Designing a minibinder for Faecalibacterium O-acetyl-ADP-ribose deacetylase

The starting design is an 88-residue minibinder: MNKRLVKILAKLQILHYKTEDKNILLFFIGNIPDGAKIPFDNGKNEKKYKKEAKKLGGVYLKDIDELEEYVEELEEEYEEELEELEEQ

Its target is O-acetyl-ADP-ribose deacetylase from Faecalibacterium: MPFLMIRNDITKVAADAIVNPANRNLLQGSGTSRAIYQAAGEQELTASCEAIGRCDLGRAVCTPAFGLPVKYIFHAVCPAWHGGGFGEAEQLAGAYHSALELAAEYHCESVAFPLLSSGNYG

Computed backbone of the complex, before any changes:
């Protein structure tokens, strides 16, 4: 299974699914989350996320991608980085695991994940 | 899914928090598709993706072993940079 690491706009990559860095309330965030919402369609994506409600830290949920050129968005709830003493590594691994389980469930052949800088989330 | 993979991905994300570098990762998962969509060990497609990765300031890694080695090298580079700053 190959891996491709690149600098690109996640809203424009060709993949079966992309991952949105989400919060527990599934509300539009800043940075990457804002870009995903704007490209997908803010009203449609907001309504879809409201219908789900919440997602626990270390988990992910799936929505349609609406206007994005992918099939699915996996909203993965990752911890904010606080130095590593609060179980952030385990919660990150859980969020990745949950997103990859969704990729298998939805028969994805490719998934694009954003790598987030501390300036965006912590 | 592979417990090894998710641990490597978490470590990579933590390193990016610490270095403040911005990247977008595209991971290929699942069964190997026919060669037009996902590059895999056929030479022509691997060359294409290596060129595309370099053009976009990135890297192509053929499997989880190469991904793990890459993340370990990033971790070593980060630790070396910390040591240099502490010595100033």
């Amino acid at each position: 299974m190959p891996f491709l690491m690149i600098r690109n706009d996640i809203t424009k990559v060709a993949a079966d699914a992309i991952v949105n860095p989400a919060n527990r309330n599934l509300l539009q965030g800043s940075g990457t989350s804002r870009a995903i919402y704007q490209a997908a369609g803010e009203q449609e994506l907001t309504a879809s996320c409201e219908a789900i409600g919440r997602c626990d830290l270390g988990r992910a949920v799936c929505t349609p991608a609406f206007g994005l050129p992918v099939k699915y968005i996996f909203h993965a709830v990752c911890p904010a980085w606080h130095g590593g003493g609060f179980g952030e590594a385990e919660q990150l691994a859980g969020a990745y695991h949950s997103a990859l389980e969704l990729a298998a469930e939805y028969h994805c052949e490719s998934v694009a994940f954003p790598l987030l800088s501390s300036g965006n989330y912590g | 899914m592979n417990k090894r993979l998710v641990k490597i991905l978490a470590k990579l994300q933590i390193l990016h928090y610490k270095t403040e570098d911005k990247n977008i990762l595209l991971f290929f998962i699942g069964n190997i598709p026919d060669g037009a969509k996902i590059p895999f060990d056929n030479g022509k497609n691997e060359k294409k993706y290596k060129k595309e990765a370099k053009k976009l300031g990135g890297v192509y890694l053929k499997d989880i072993d190469e991904l793990e080695e890459y993340v370990e090298e990033l971790e070593e580079e980060y630790e070396e940079e910390l040591e240099e700053l502490e010595e100033q």

All structures and binding outcomes here are predicted, not measured. The binder's first helix lies against target Trp81, Leu92, Tyr96, Leu115 and Leu116, while its second strand pairs with the backbone of target Phe3 and Met5. Each trial swaps binder residues in the working design, the best one so far.

1. Loop residues Leu25 and Ile29 only graze the target, near its Phe113 and Glu109 respectively. What happens with Leu25Asp and Ile29Glu? Result: Predicted binding is far stronger, and both swaps enter the working design. Neither acid makes a lasting contact, but the binder shifts, bringing its Leu9 onto target Phe113 and its Lys18 onto target Trp81. A more water-friendly loop may favor this placement.

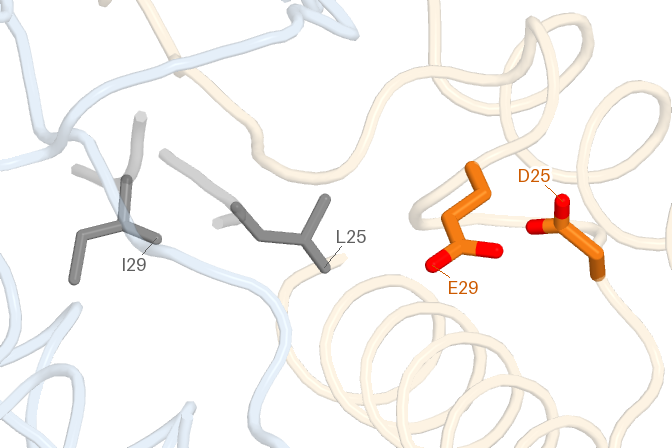
Leu25Asp and Ile29Glu, with the old binder overlaid on the new pose: old side chains gray, new ones orange, and target residues, elsewhere blue, too distant to draw. Throughout, dashed lines are the polar contacts of just the one model drawn; a bond that most other predictions lack is treated as absent in the text.

2. In the first helix, Val6 touches target Tyr96, and Gln13 hydrogen-bonds to the backbone of target Leu116. How do Val6Thr and Gln13Asn fare? Result: The ranking barely moves. Asn13 keeps that bond and adds one to target Tyr96, perhaps offset by contacts lost at target Ser117.

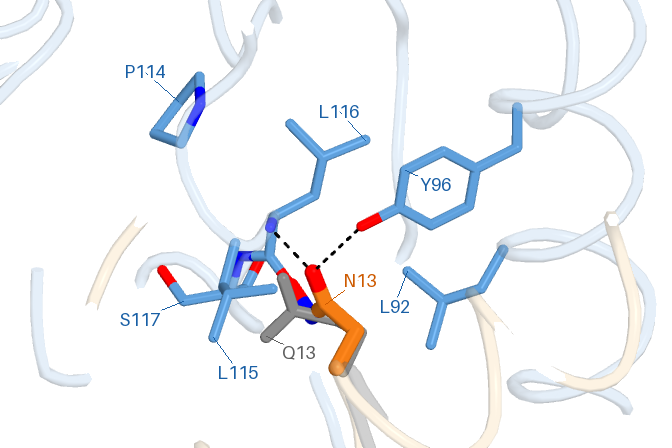
Gln13Asn beside target Leu92, Tyr96 and Leu116.

3. Glu52, in the second helix, rests on target Leu4, and Leu61, in the second strand, on target Met5. What about Glu52Phe with Leu61Phe? Result: The design ranks far lower. Phe52 still meets target Leu4, while Phe61 leans on target Phe3 instead. The binder shifts, possibly to accommodate the rings, and its Tyr17 and Glu20 leave target Ser117.

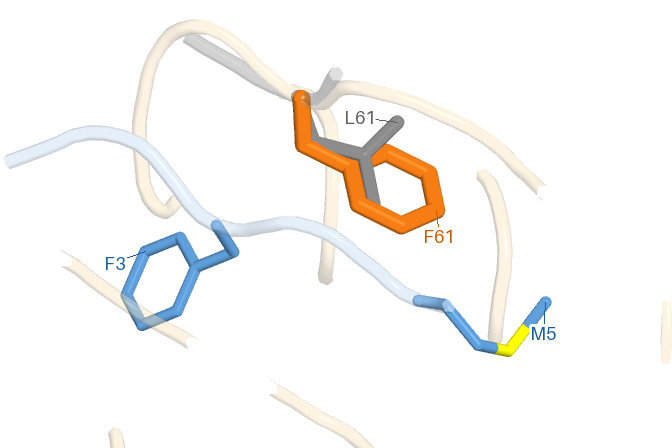
Leu61Phe beside target Phe3 and Met5.

4. Gly35, in the first strand, pairs with target Ile6, while helical Ala53 touches target Leu4. What do Gly35Arg and Ala53Glu do? Result: Predicted affinity is lower. Arg35 reaches target Asn8, Ile10 and Pro114, but binder positions 39, 49 and 53 loosen around target Leu4. Glutamate may suit that nonpolar cluster poorly.

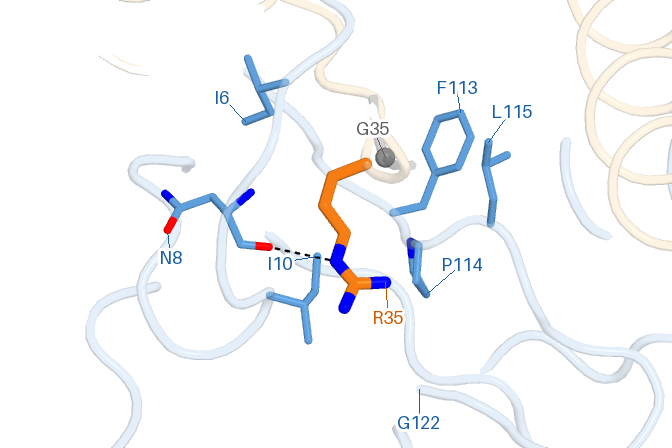
Gly35Arg among target Ile6, Asn8, Ile10 and Pro114.

5. Loop residue Asp41 brushes target Pro2, and Ala53 sits on target Leu4. Where do Asp41Glu and Ala53Gln lead? Result: The pair is predicted to diminish binding. Glu41 settles on target Pro2 and Gln53 retains target Leu4, but binder Pro39 again loses that leucine. Space near position 53 may be limited.

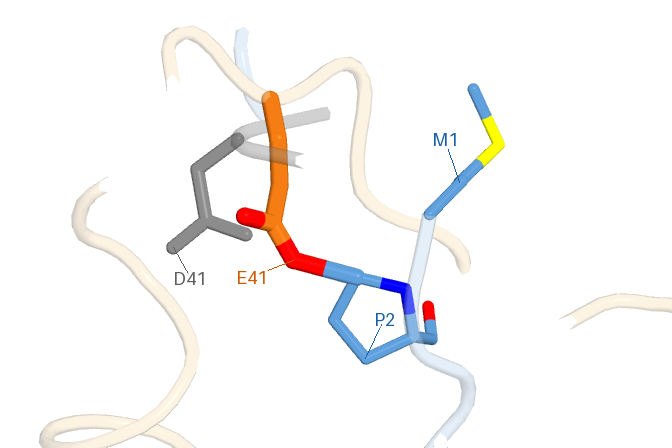
Asp41Glu near target Met1 and Pro2.

6. Helical Tyr17 lies against target Trp81 and the Leu116–Ser118 loop, and Glu52 against target Leu4. How do Tyr17Leu and Glu52Arg compare? Result: Predicted binding is much weaker. Arg52 bonds to the backbone of target Ala14, but the pose shifts and Leu17 misses target Leu116. Leucine may underfill this site, though either swap could be responsible.

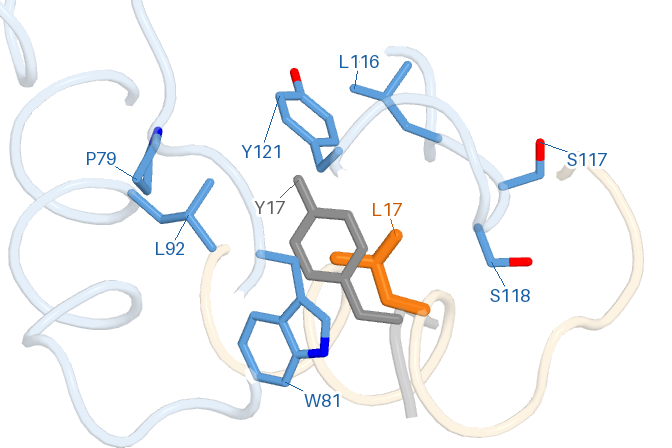
Tyr17Leu beside target Trp81, Leu116 and Ser118.

7. Tyr17 faces that same target loop, while Ala36, in the first strand, touches target Met5 and Phe113. What about Tyr17Trp with Ala36Ile? Result: Predicted affinity is higher, and both swaps join the working design. Trp17 adds target Leu92 and hydrogen-bonds to the backbone of target Leu116; Ile36 lies against target Phe3 and Met5. Fuller hydrophobic packing probably helps, but neither swap can be credited separately.

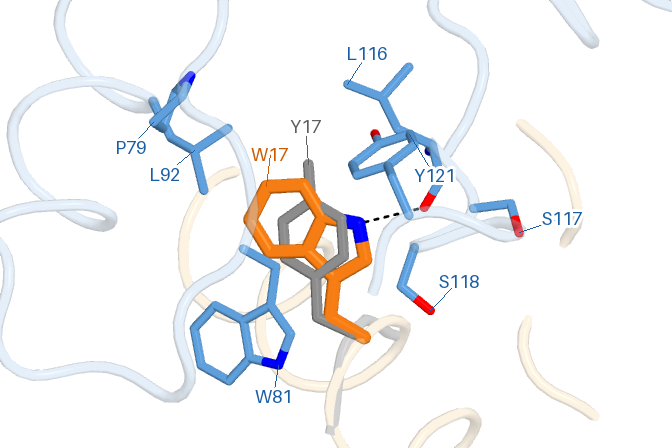
Tyr17Trp among target Trp81, Leu92 and Leu116.

8. Helical Leu56 contacts target Ile6 and Asn8, and loop residue Asp63 skims the target's N-terminus. Do Leu56Asn and Asp63Asn matter? Result: Predicted binding is essentially unchanged. Asn56 keeps those contacts and hydrogen-bonds to target Asn8, suggesting that this spot tolerates polarity.

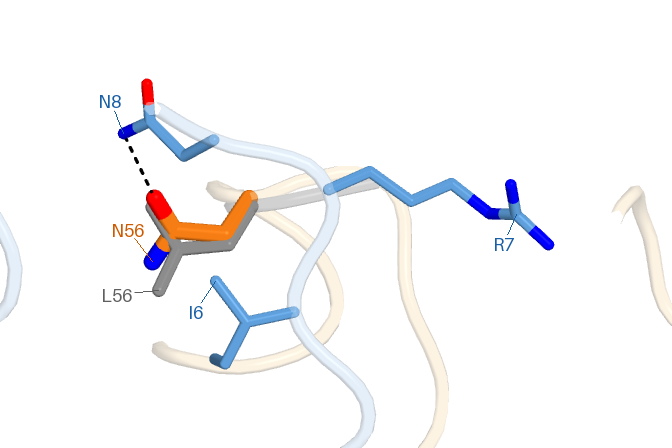
Leu56Asn beside target Ile6, Arg7 and Asn8.

9. In the first strand, Lys37 pairs with target Leu4 and bonds to the backbone of target Ala14; Ile38 touches target Met1, Phe3 and Phe113. What follows from Lys37Leu and Ile38Val? Result: The design ranks lower. Leu37 gains hydrophobic neighbors but drops the bond to target Ala14, and the shorter Val38 misses target Met1. Either loss could matter.

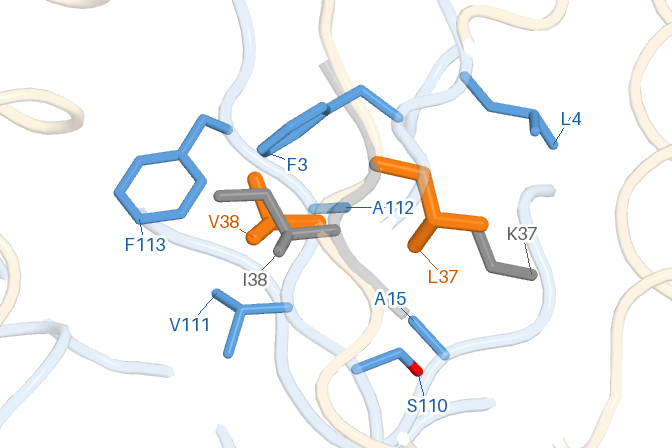
Lys37Leu and Ile38Val near target Phe3, Leu4 and Phe113.

10. Lys37 pairs backbone to backbone with target Leu4, whereas loop residue Lys62 hardly meets target Met1 and Pro2. How do Lys37Pro and Lys62Arg fare? Result: Predicted affinity is far lower. Arg62 stays peripheral, and Pro37 touches target Ile6 but loses the pairing. Proline lacks a backbone NH and probably disrupts the sheet.

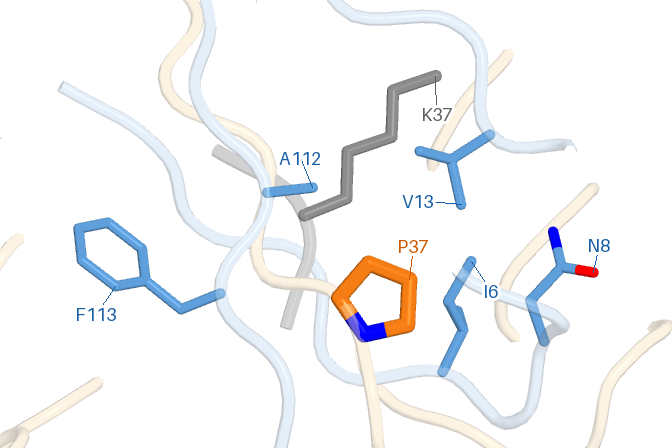
Lys37Pro near target Ile6 and Phe113, with the old binder overlaid on the new pose.

11. Ile38 sits among target Met1, Phe3 and Phe113, and Glu52 on target Leu4. What do Ile38Met and Glu52His bring? Result: They are expected to reduce affinity. Met38 trades target Met1 for Leu100, and His52 keeps target Leu4, although binder Lys37 stops packing there. The contacts offer no clear explanation.

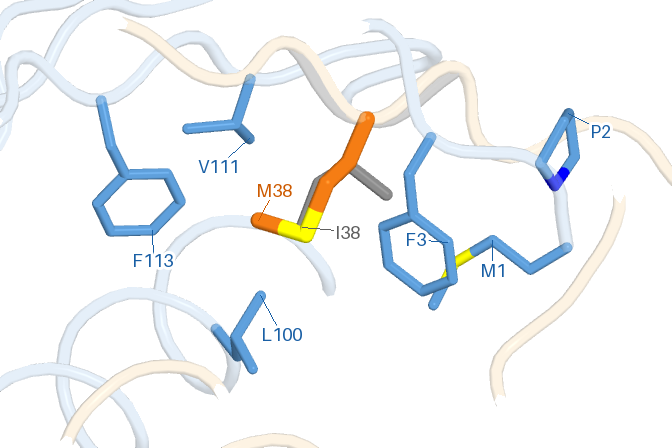
Ile38Met among target Phe3, Leu100 and Phe113.

12. Lys37 bonds to target Leu4 and Ala14, and nearby Pro39 covers target Pro2 and Leu4. What happens with Lys37His and Pro39Glu? Result: Predicted binding is weaker. Both new residues scarcely reach the target. A new salt bridge from binder Lys44 to target Glu109 apparently cannot compensate for the loosened strand.

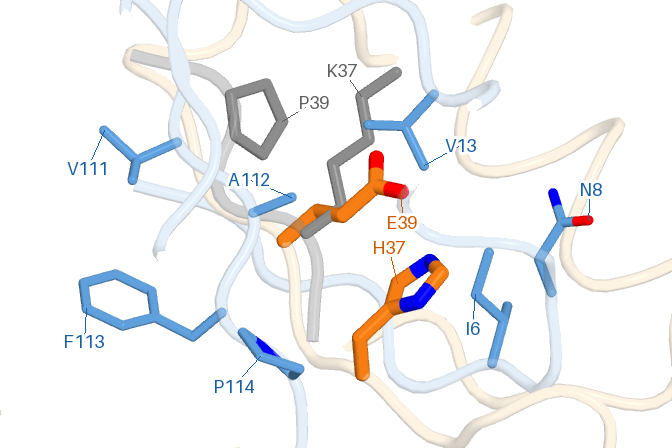
Lys37His and Pro39Glu near target Val13 and Ala112, with the old binder overlaid on the new pose.

13. Helical Ala10 touches target Ala89 and Leu92, and Gln13 bonds to target Leu116. What about Ala10Phe with Gln13Phe? Result: This pair ranks lower. Both rings reach target Trp81, but that hydrogen bond disappears and binder Ile14 and Trp17 lose target Leu92. The rings may crowd out their neighbors.

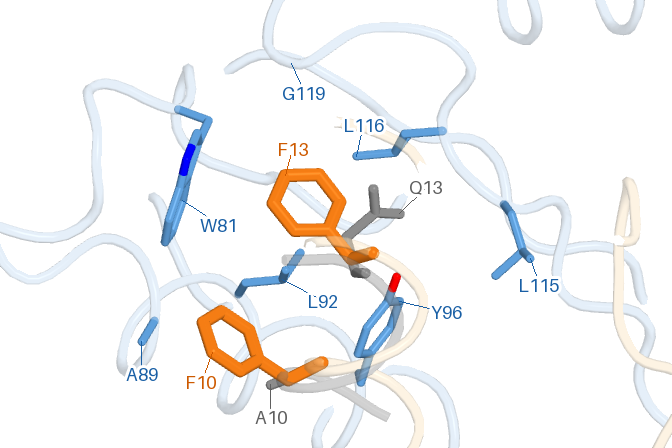
Ala10Phe and Gln13Phe beside target Trp81, Leu92 and Leu116.

14. Leu61 pairs with target Phe3 and touches target Met5, while Asp63 grazes the target's N-terminus. Where do Leu61Ile and Asp63Glu lead? Result: Predicted affinity holds roughly level. Ile61 adds packing against target Phe3, and Glu63 remains marginal. The strand pairing survives, probably because the chemistry changes little.

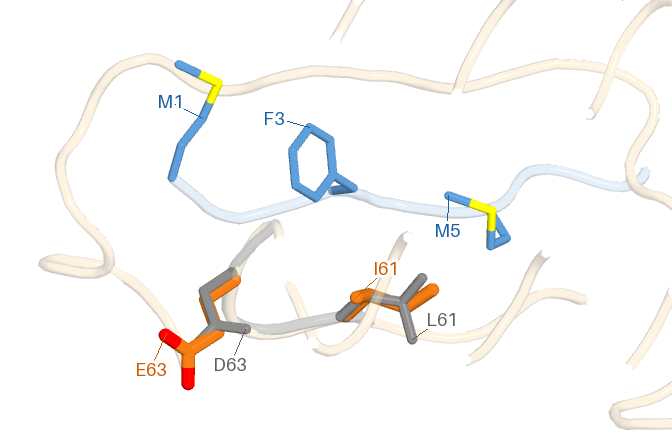
Leu61Ile and Asp63Glu near target Met1, Phe3 and Met5.

15. Loop residue Phe40 nestles among target Met1, Leu100, Ala103 and Glu109–Val111; Leu56 meets target Ile6–Asn8. How do Phe40Leu and Leu56Asp compare? Result: The design ranks about the same. Leu40 retains only target Glu109 and Ser110, and Asp56 only target Asn8. The contacts do not explain why these losses cost so little.

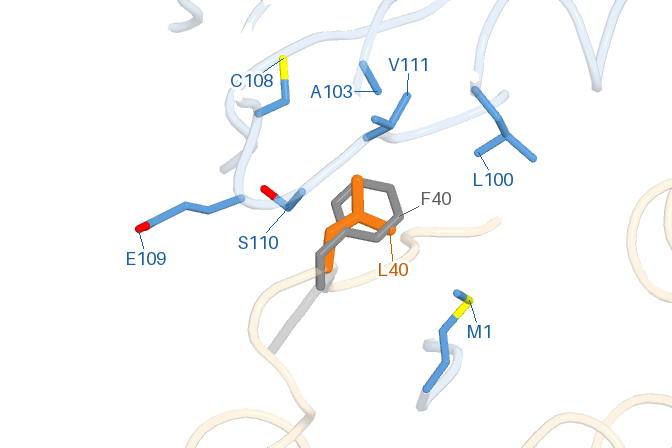
Phe40Leu near target Leu100, Glu109 and Ser110.

16. Along the first helix, Val6 contacts target Ala93, Tyr96 and His97, and Leu12 contacts target Leu115. What do Val6Ile and Leu12Glu do? Result: They are predicted to diminish binding. Ile6 adds target Leu100, while Glu12 stays against target Leu115. Placing a charge on that leucine may be costly.

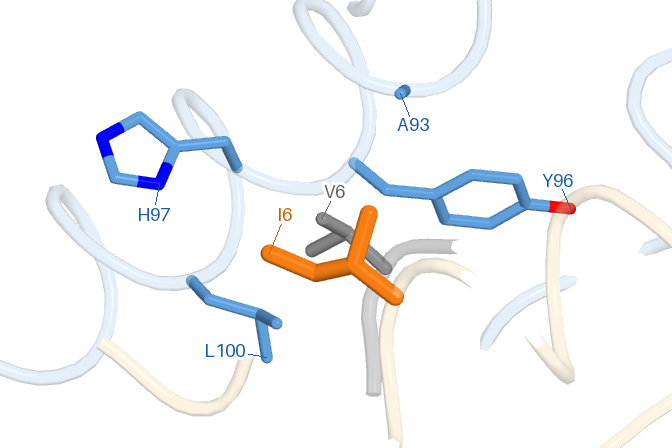
Val6Ile beside target Ala93, Tyr96, His97 and Leu100.

17. Glu52 and second-strand Tyr60 both touch target Leu4, and the tyrosine also covers target Pro2. What follows from Glu52Arg and Tyr60Ala? Result: Predicted binding is far weaker. Arg52 only brushes target Ala14, and Ala60 meets target Met1. Both leave target Leu4, a plausible source of the penalty.

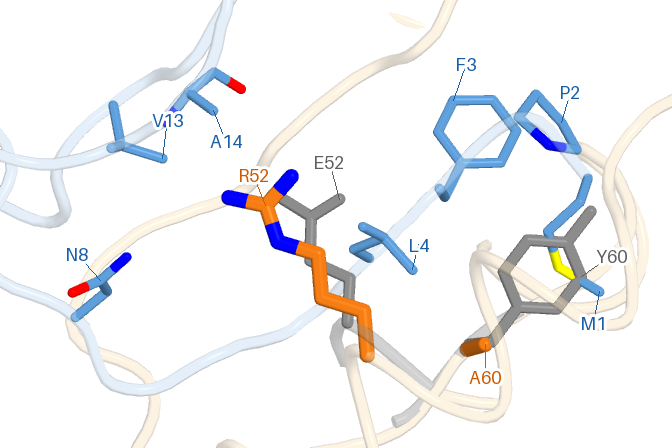
Glu52Arg and Tyr60Ala near target Pro2, Leu4 and Ala14.

18. Leu9, in the first helix, lies on target Tyr96, and Tyr49, in the second, on target Leu4. How do Leu9Arg and Tyr49Ile fare? Result: The design ranks much lower. Arg9 keeps target Tyr96, but Ile49 disengages, the binder shifts, and its Glu20 leaves target Ser117. Partly buried charge or the missing ring could be responsible.

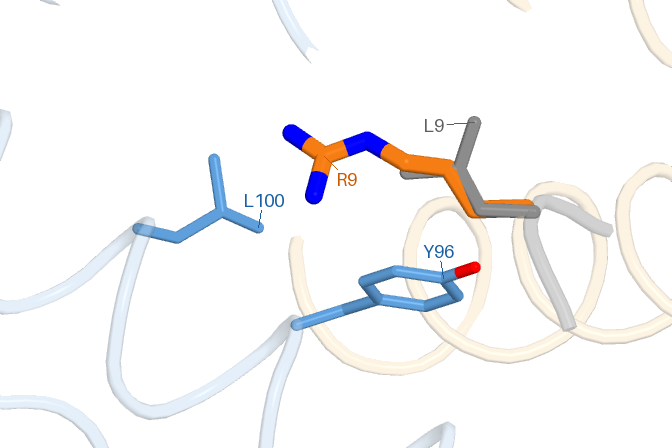
Leu9Arg beside target Tyr96 and Leu100.

19. Loop residue Pro33 touches target Met5 and Leu115, and Gly35 pairs with target Ile6. What about Pro33Asp with Gly35Glu? Result: Predicted affinity hardly changes. Asp33 exchanges its packing for a backbone bond to target Asn8, while Glu35 stays paired and lies along target Ile6, Asn8 and Ile10. Gains and losses may cancel.

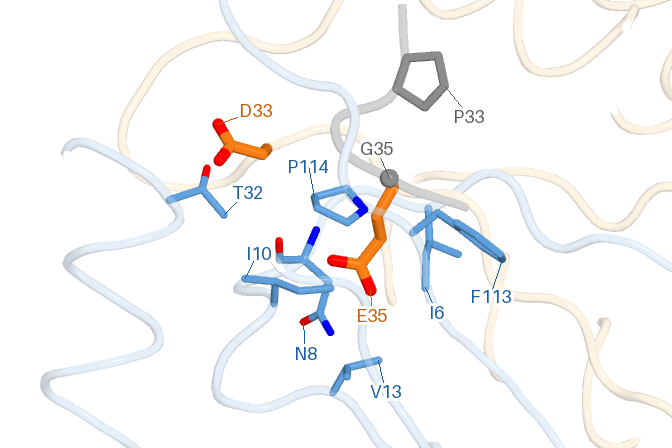
Pro33Asp and Gly35Glu near target Ile6, Asn8 and Ile10.

The best design comes from trial 7, carries Tyr17Trp, Leu25Asp, Ile29Glu and Ala36Ile, and ranks far higher than the start: MNKRLVKILAKLQILHWKTEDKNIDLFFEGNIPDGIKIPFDNGKNEKKYKKEAKKLGGVYLKDIDELEEYVEELEEEYEEELEELEEQ

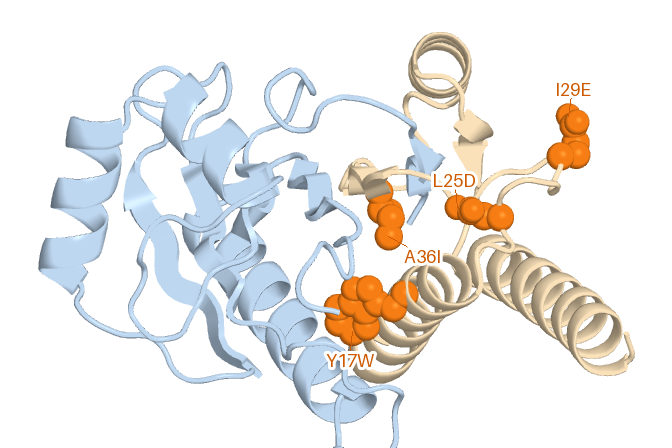
The final complex, target pale blue and binder pale orange, with side chains that differ from the start as orange spheres.

What does this target want from a binder? The predictions favor a strand, binder positions 34–39, paired with the target's Leu4–Ile6 on one side and its Val111–Leu115 on the other. The preferred version has isoleucines at 36 and 38 against target Phe3, and Lys37 bonding to target Ala14. Binder Pro39, Tyr49, Glu52, the small Ala53 and Tyr60 surround target Leu4, while positions 59–61 add further strand pairing.

On the first helix, the predictions favor nonpolar residues at 9 and 12, a small one at 10, an amide at 13 and tryptophan at 17, the latter two bonding to the backbone of target Leu116. Acids suit binder loop positions 25 and 29, and positions 40, 56 and 63 tolerate some change.

The predictions argue against proline at 37, paired rings at 10 and 13, charge at 9 or 12, and disturbing the cluster around target Leu4. Because every swap comes with a partner, these preferences at single positions remain inferences.